# Antibody variants against a Roseobacteraceae serine protease

A glutamate projects from a helix near the start of the target chain, its negative charge set beside leucine and alanine side chains. The target is a serine protease from Roseobacteraceae, possibly just one domain of it, and the binder is an antibody Fv. Every structure and binding change here is a computer prediction, not an observation.

Target sequence: MLNGLRAEAGLAPLSASSALEKAARRHARDMARRGFFAHSGSDGSDVMDRARRAGYRPCQIAENIAKGQRSVEEVVADWMTSPGHRRNMLNDGVRDYGMVRGDGNVWVLVLGRDGC

Starting design: VH: EVQLQQSGAELVKPGASVKLSCTASGFDFTESLIHWVKQRPEQGLEWIGRIDPRNLKTRYDPKFQGKATITADTSSNSAYLQVSSLTSEDTAVYYCARQYILLPVFMYWGQGTSVTVSS VL: DIQMTQTTSSLSASLGDRVTISCRASQDVGENLNWYQQKPDGTVKLLIYYSDMLRSGVPSRFSGSGSGTDYSLTISNLEQEDVATYFCQQMYKYPLTFGGGTKLEIK

Predicted complex (target, then binder):
């Protein structure tokens, strides 16, 4: 889904990262358990902090969050209507991704590049 | 290597029908919407409608409802436009265009098919 | 229906010039606004999508901007190959609609 969109836009495919997926899953769980919806974690962490804690060594990082969509197609389509979310998914500098659908239909996509 | 190849020019009589084809290669036909666009001589572009090849559902601009019929055949990676009850107002170049389902833009266009309605 | 208006139907400019083509929508189109180039031989290709995103392979002298109802295409350092008609298009709501086109000529 995401790599199909990137191919259409002439961009390189992203590699799935277990570290970024772990970061995404932890944030999705945090938001669901604590009843909030924000990029900042309940402990004050940002996506960069969460990626590092998950074992990723980010030089670039970005995050999209959403709530309520019932499919990957729906959430990606909705993100495409938002300039900031669209820019993250179509960023030419990122190489890796992690995406999860958590409890309460909370979606987290983390995009990154390591080793710069 | 994405291509939309359209059928050749047509010279047709008023009152007849014409069926134009658009054959796709280099992409998954079922991940796309196929659109049809009309351009009268020295005029702008008009969207006619589109088809989803996965379920064959169509959508039309109301002013082409009943005039244009869009179909598709996934086994041949082709979409078709039929224009009925031809008049001089139907003399135009007709384009097909491809939209990837998640990206609302006509990323690729066919070369156009010229239709001339002449008595 | 959303009406797309390109008030300039024809425009003449010199090589090396910077030109701007305007497009106005009758209502907010959420930046779901595309720009196409039609060459004199009838060939149509995409230049810009989502108001400001340059299609891969299009020269960087093309740029797009705008939001809400007002959008523009800018061509800097005009070249002979830019002789074409330029159309804006909204894909925010059906029916999909195009602007009337702006024909660019080099004098």
């Amino acid at each position: 889904m995401l790599n199909g969109l990137r191919a259409e836009a002439g961009l390189a495919p992203l590699s799935a990262s277990s570290a970024l997926e772990k970061a995404a899953r932890r944030h999705a769980r945090d938001m669901a358990r604590r009843g909030f919806f924000a990029h900042s974690g309940s402990d004050g962490s940002d996506v960069m902090d969460r990626a590092r804690r998950a074992g990723y060594r980010p030089c670039q990082i970005a995050e999209n969050i959403a709530k309520g969509q019932r499919s990957v197609e729906e959430v990606v389509a909705d993100w495409m209507t938002s300039p900031g979310h669209r820019r993250n998914m179509l960023n030419d500098g990122v190489r890796d991704y992690g995406m999860v659908r958590g409890d309460g239909n909370v979606w987290v996509l983390v995009l990154g590049r390591d080793g710069c | 290597e994405v291509q939309l190849q359209q059928s050749g020019a047509e010279l047709v009589k008023p009152g007849a029908s014409v069926k134009l084809s658009c054959t796709a290669s280099g992409f998954d036909f079922t991940e796309s919407l196929i659109h049809w666009v009309k351009q009268r001589p020295e005029q702008g572009l008009e969207w006619i409608g589109r088809i989803d090849p996965r379920n064959l559902k169509t959508r039309y601009d109301p002013k082409f409802q009943g005039k244009a019929t869009i179909t598709a055949d996934t086994s041949s990676n082709s979409a078709y436009l039929q224009v009925s009850s031809l008049t001089s107002e139907d003399t135009a170049v007709y384009y097909c265009a491809r939209q990837y389902i998640l990206l609302p833009v006509f990323m690729y266009w066919g070369q156009g098919t010229s239709v001339t309605v002449s008595s | 229906d959303i009406q797309m208006t390109q008030t300039t139907s024809s425009l003449s400019a010199s090589l090396g010039d910077r030109v701007t083509i305007s497009c106005r929508a009758s209502q907010d189109v959420g930046e779901n606004l595309n720009w196409y180039q039609q060459k004199p031989d009838g060939t149509v290709k995409l230049l810009i999508y989502y108001s400001d995103m340059l299609r891969s392979g299009v020269p960087s002298r093309f740029s797009g901007s705008g939001s809400g109802t007002d959008y523009s295409l800018t061509i800097s350092n005009l070249e002979q190959e830019d002789v074409a008609t330029y159309f804006c298009q909204q894909m925010y709501k059906y029916p999909l609609t195009f602007g009337g086109g702006t024909k660019l000529e080099i004098k």

Numbering runs sequentially along each chain, without an antibody numbering scheme. The glutamate is target E8, which forms a salt bridge with heavy-chain R98 and touches heavy-chain Y100, L103 and M107. The light chain meets target M80, R86 and L90. Each trial modifies the incumbent, the best design so far, and is compared with it.

## Trial 1: light-chain G30Y + M53R

The G30Y + M53R variant is predicted to bring no gain and no loss. Light-chain G30 has no steady contact, whereas tyrosine rests on target P83 and hydrogen-bonds through its backbone to target R86. Light-chain R53 touches target L90 as methionine does, and light-chain Y50 joins it. The added contacts yield no net benefit, so the incumbent stays.

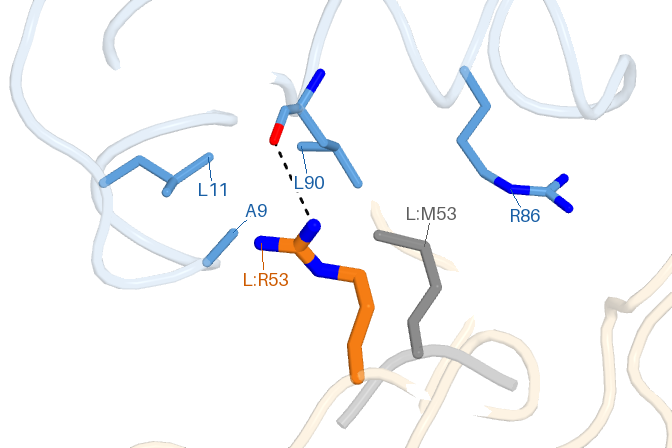
Light-chain M53R near target A9, L11, R86 and L90, with the old side chain gray, the new one orange and target residues blue. The close-ups each come from a single predicted structure, whose polar contacts are dashed; a bond that most other predictions lack is treated as absent in the text.

## Trial 2: heavy-chain Y100L + Y108W

With Y100L + Y108W applied, predicted binding is sharply reduced. Heavy-chain Y100 lies against target G4, L5 and E8, while heavy-chain Y108 only grazes E8. The variant cannot be placed reliably. Branched leucine may cover this helix less well than a flat ring, though the bulkier tryptophan could also be responsible.

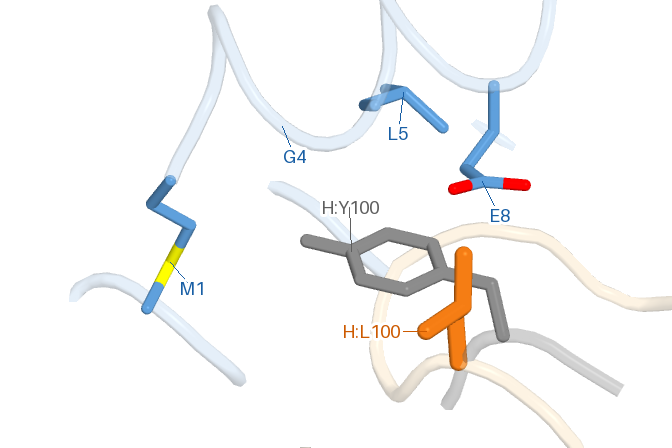
Heavy-chain Y100L beside target M1, G4, L5 and E8.

## Trial 3: heavy-chain L33Y + P104R

Logged L33Y + P104R. Predicted affinity improves, and both changes enter the incumbent. Heavy-chain position 33 has no steady contact before or after. Heavy-chain R104 just reaches target T81, which proline does not. Light-chain E31 gains target P83, while light-chain Y50 loses its hydrogen bond to the target M80 backbone. Removing proline may relax CDR-H3, but the contacts explain little.

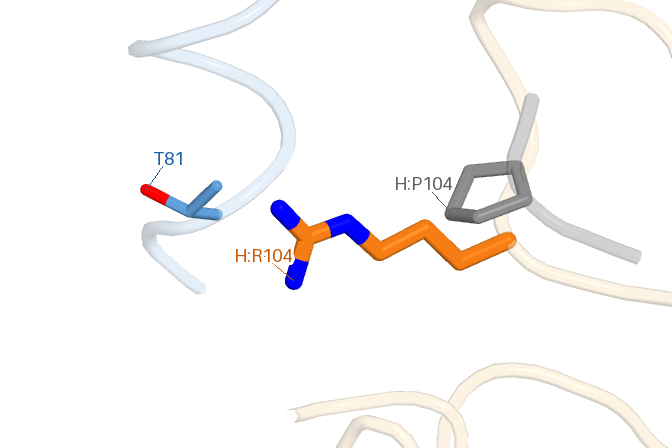
Heavy-chain P104R near target T81.

## Trial 4: heavy-chain L103Q + light-chain D52E

The L103Q + D52E variant is a drop, predicted to bind far worse. In the incumbent, heavy-chain L103 sits against target L5 and E8, and light-chain D52 forms a salt bridge with target R87. No dependable complex emerges. A polar amide may suit the leucine's oily surroundings poorly, or the longer acid may misplace its charge.

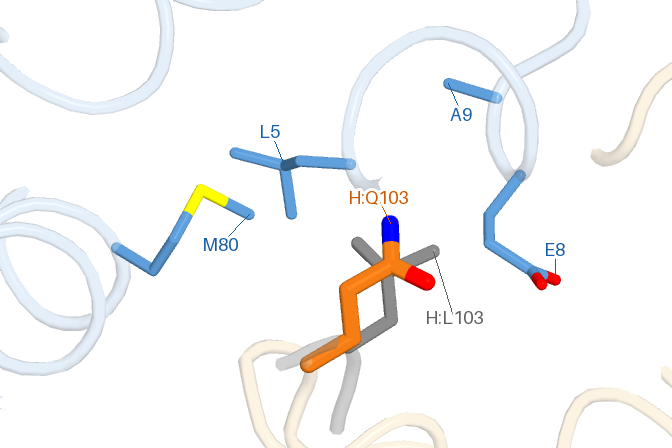
Heavy-chain L103Q among target L5, E8, A9 and M80.

## Trial 5: heavy-chain Y100F + light-chain E31Q

With Y100F + E31Q applied, binding is predicted to weaken. Heavy-chain F100 keeps tyrosine's contacts with target G4, L5 and E8. Light-chain E31 touches target P83 and pairs with target R86 and R87, but neutral glutamine merely brushes P83 and R86. The lost charge is a plausible cause, although the missing tyrosine hydroxyl is not tested separately.

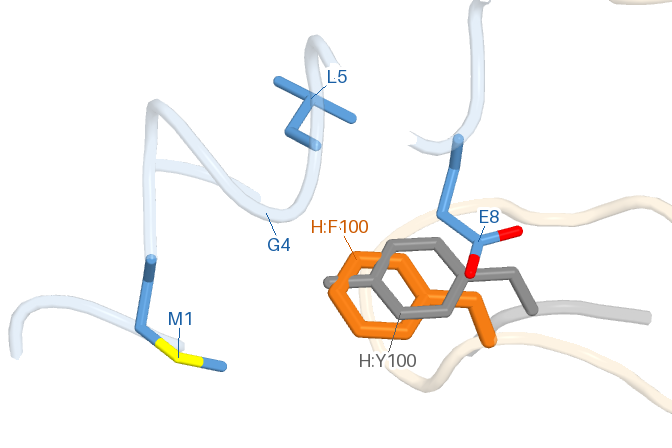
Heavy-chain Y100F beside target M1, G4, L5 and E8.

## Trial 6: heavy-chain Y100H + light-chain M53R

Logged Y100H + M53R. Computed affinity rises, and both changes carry forward. The smaller heavy-chain H100 keeps target L5 and E8 but releases G4, and light-chain R53 retains target L90. Heavy-chain R104 settles against target T81. Target R86 trades its salt bridge with light-chain E31 for hydrogen bonds to light-chain N32 and the G30 backbone. Histidine's polar ring may suit the neighboring acid, but neither change is isolated.

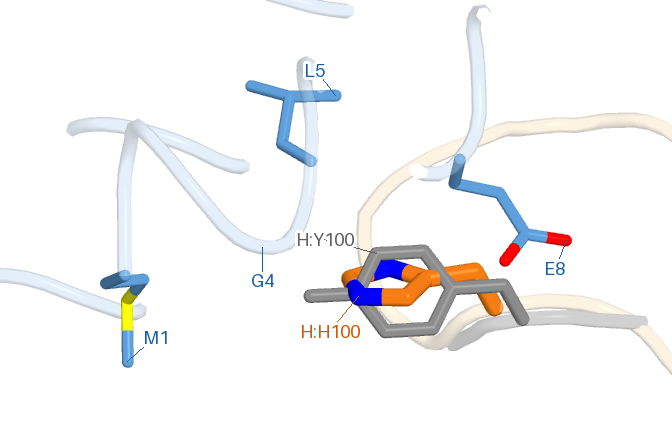
Heavy-chain Y100H beside target M1, G4, L5 and E8.

## Trial 7: heavy-chain R98N + R104T

The R98N + R104T variant is expected to bind far worse, and its placement is uncertain. Heavy-chain R98 supplies the salt bridge to target E8, and heavy-chain R104 leans on target T81. Both replacements are shorter and neutral, so lost reach and lost charge are likely costs.

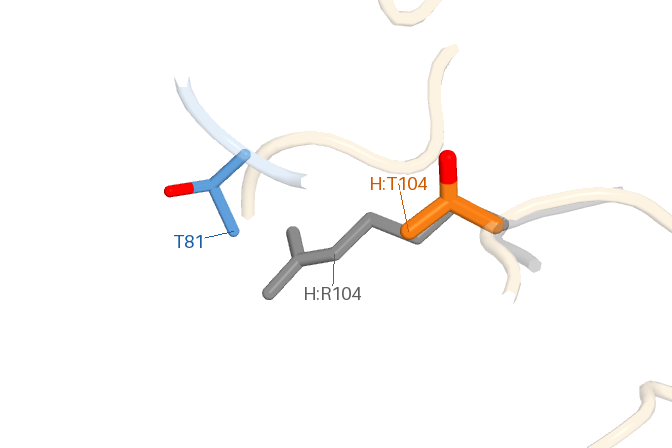
Heavy-chain R104T near target T81, with the variant laid onto the earlier design's pose.

## Trial 8: heavy-chain H100Y + light-chain L33V

With H100Y + L33V applied, modelled binding is reduced. Heavy-chain Y100 recovers target G4 alongside L5 and E8, and light-chain position 33 has no steady contact with either side chain. The result fits a preference for histidine despite its smaller footprint, though valine might instead loosen the support beneath CDR-L1.

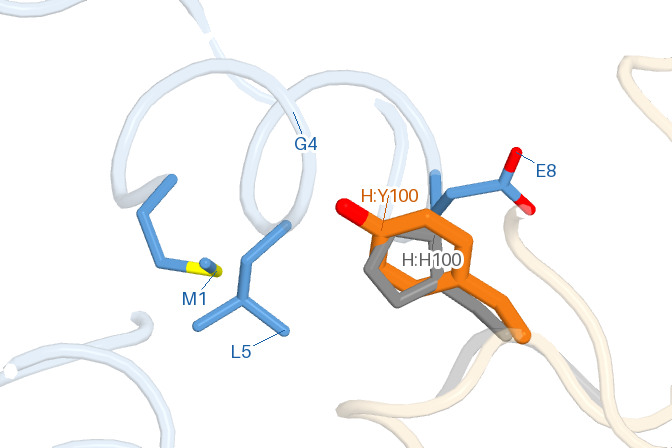
Heavy-chain H100Y beside target M1, G4, L5 and E8.

## Trial 9: heavy-chain R54W + light-chain E31W

Logged R54W + E31W. Predicted affinity worsens greatly, with no trustworthy binding arrangement. In the incumbent, heavy-chain R54 pairs with target E73, and light-chain E31 touches target P83. Tryptophan cannot replace that salt bridge, and its bulk may crowd either position.

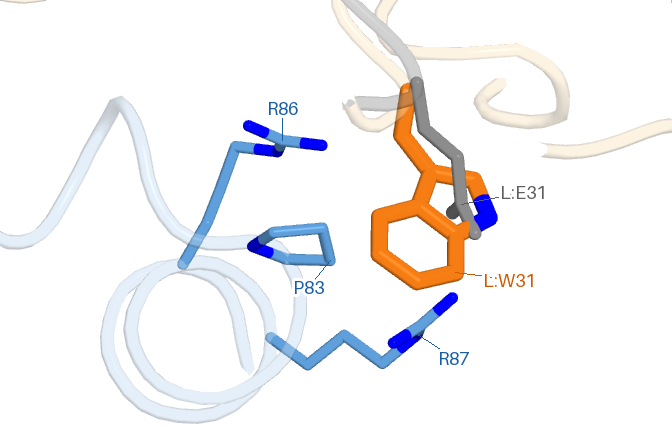
Light-chain E31W near target P83, R86 and R87, with the variant laid onto the earlier design's pose.

## Trial 10: heavy-chain R98H + R104P

The R98H + R104P variant is a drop, computed to bind much worse and lacking a reliable fit. Histidine is short and mostly neutral, probably a poor substitute for heavy-chain R98 opposite target E8. Proline removes the heavy-chain side chain that reaches target T81. The starting design accommodates that proline, which casts more suspicion on R98H without isolating it.

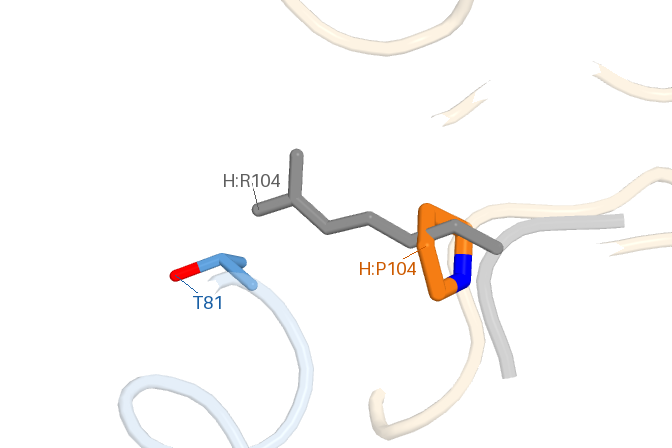
Heavy-chain R104P near target T81.

## Trial 11: heavy-chain L103I + light-chain R53W

With L103I + R53W applied, binding is expected to decline. Heavy-chain I103 still meets target L5 and E8, and light-chain W53 still meets target L90. However, light-chain Y50 loses L90, and target R86 gives up its hydrogen bond with light-chain N32 while regaining the E31 salt bridge. The new shapes may disturb their neighbors even while keeping their own partners.

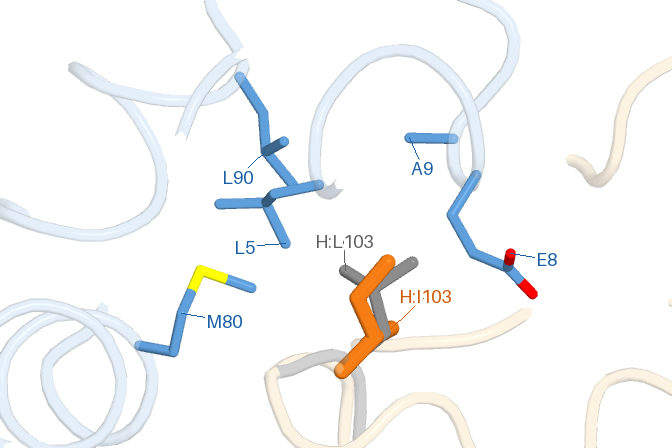
Heavy-chain L103I among target L5, E8, A9, M80 and L90.

## Trial 12: heavy-chain Q99A + light-chain V29I

Logged Q99A + V29I. Modelled affinity improves, and the pair joins the incumbent. Neither position has a steady target contact before or after. Light-chain N32 and Y92 now close against target T81, where heavy-chain R104 stops packing but has a hydrogen bond. Light-chain E31 leaves target P83. The benefit is presumably indirect, through the shape of the loops.

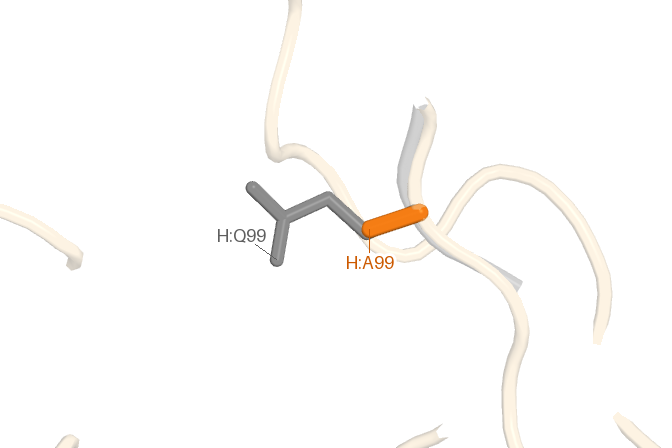
Heavy-chain Q99A, with no target residue close enough to be drawn.

## Trial 13: heavy-chain R54N + R104V

The R54N + R104V variant is predicted to bind far worse, with no credible complex. Asparagine lacks the charge that pairs heavy-chain R54 with target E73, and valine's side chain cannot make the heavy-chain R104 hydrogen bond to target T81. Either loss could matter.

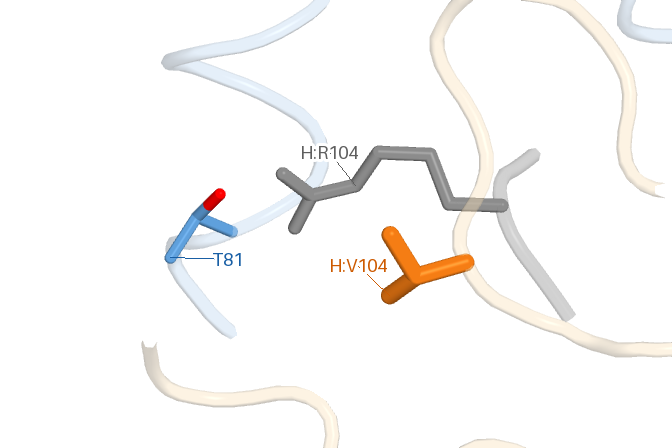
Heavy-chain R104V near target T81, with the variant laid onto the earlier design's pose.

## Trial 14: light-chain G30Y + M91L

With G30Y + M91L applied, predicted binding is reduced. Light-chain Y30 keeps glycine's backbone hydrogen bond to target R86 and adds target P83, while light-chain position 91 remains without steady contact. Light-chain Y50 loses target L90, and heavy-chain R104 comes close to target R86. Repulsion between those arginines may contribute. As in trial 1, covering P83 comes with no overall gain.

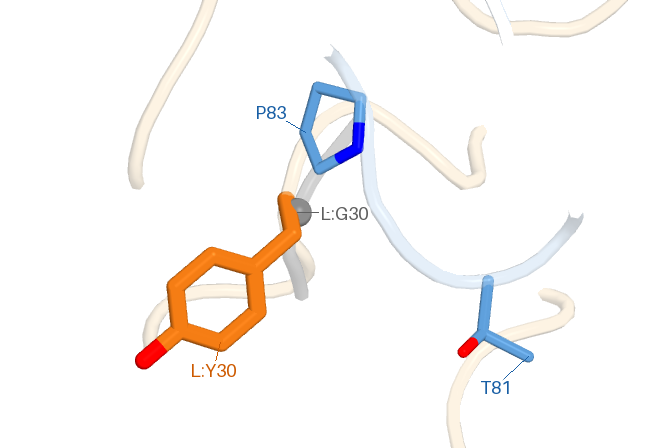
Light-chain G30Y near target T81 and P83.

## Trial 15: heavy-chain R98K + light-chain Y50W

Logged R98K + Y50W. Computed affinity falls steeply, and the variant has no dependable placement. Lysine keeps the charge of heavy-chain R98 but lacks its forked, planar end for engaging target E8. Light-chain Y50 fits against target M80, R86 and L90, where tryptophan may be too large. Chemical similarity does not protect this pair.

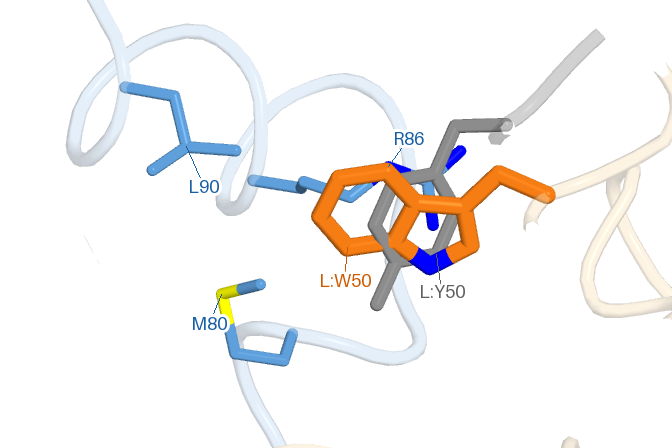
Light-chain Y50W among target M80, R86 and L90.

## Trial 16: heavy-chain L102S + light-chain N32E

The L102S + N32E variant is a drop, expected to bind far worse and not reliably positioned. Heavy-chain L102 nestles among target M1, L5, E73 and V76, a largely nonpolar patch that serine would probably leave underfilled. Light-chain N32 hydrogen-bonds to target R86 and the T81 backbone. Glutamate might attract the arginine, but its side chain cannot donate a hydrogen bond as asparagine's can.

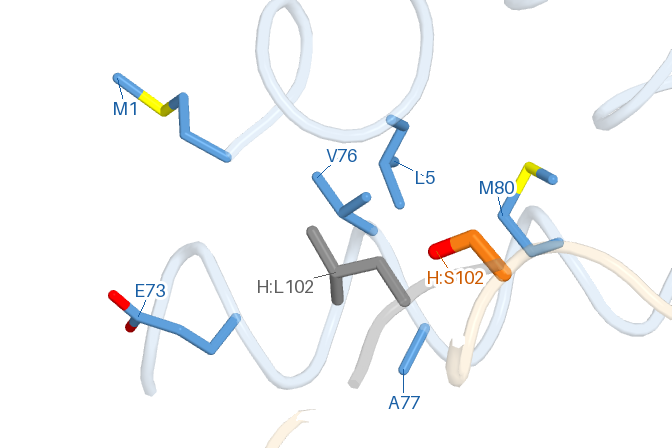
Heavy-chain L102S among target M1, L5, E73, V76, A77 and M80.

## Trial 17: heavy-chain H100Y + I101F

With H100Y + I101F applied, modelled binding is greatly reduced. Heavy-chain H100 now touches only target E8, and tyrosine adds G4 and L5. Heavy-chain I101 skims target E73, while phenylalanine skims both E73 and M1. The antibody shifts on the target, suggesting that the larger rings together displace CDR-H3.

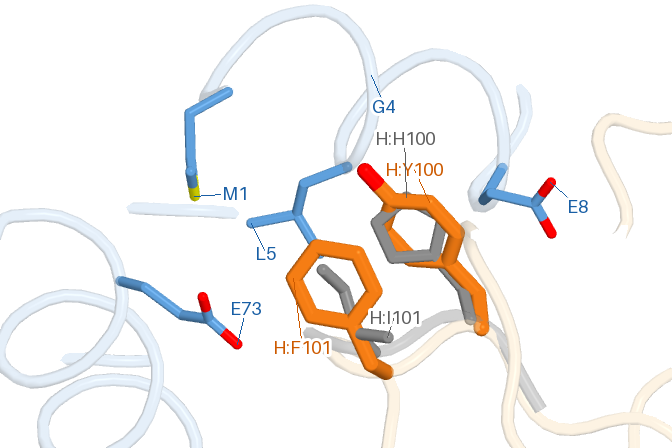
Heavy-chain H100Y + I101F beside target M1, G4, L5, E8 and E73.

## The resulting design

The best design comes from trial 12. It carries heavy-chain L33Y + Q99A + Y100H + P104R and light-chain V29I + M53R. It is predicted to bind far better than the start, with a confidently modelled interface.

Final design: VH: EVQLQQSGAELVKPGASVKLSCTASGFDFTESYIHWVKQRPEQGLEWIGRIDPRNLKTRYDPKFQGKATITADTSSNSAYLQVSSLTSEDTAVYYCARAHILLRVFMYWGQGTSVTVSS VL: DIQMTQTTSSLSASLGDRVTISCRASQDIGENLNWYQQKPDGTVKLLIYYSDRLRSGVPSRFSGSGSGTDYSLTISNLEQEDVATYFCQQMYKYPLTFGGGTKLEIK

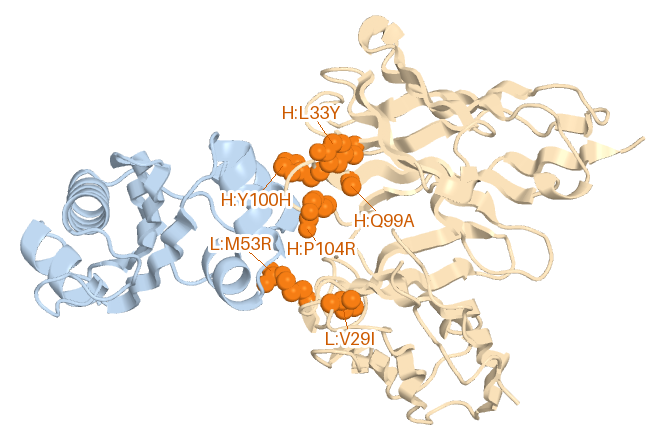
The whole final complex, with the target pale blue, the binder pale orange and side chains that differ from the start as orange spheres.

## What this target wants

Because every trial pairs two changes, preferences at single positions remain inferences. The predictions favor arginines at heavy-chain 98 and 54, opposite target E8 and E73, and at heavy-chain 104, reaching target T81. They favor leucines at heavy-chain 102 and 103 against the nonpolar surface around target L5, with a compact histidine at heavy-chain 100 beside E8.

On the light chain, they favor Y50 across target M80, R86 and L90, with R53 also at L90. Hydrogen bonds from light-chain N32 and the G30 backbone hold target R86, while light-chain N32 and Y92 flank target T81. Supporting positions such as heavy-chain 99 and light-chain 29 also deserve attention.

The predictions argue against replacing the heavy-chain arginines, making the CDR-H3 leucines polar, or crowding the interface with larger rings. Extra contact alone is a poor guide to predicted binding here.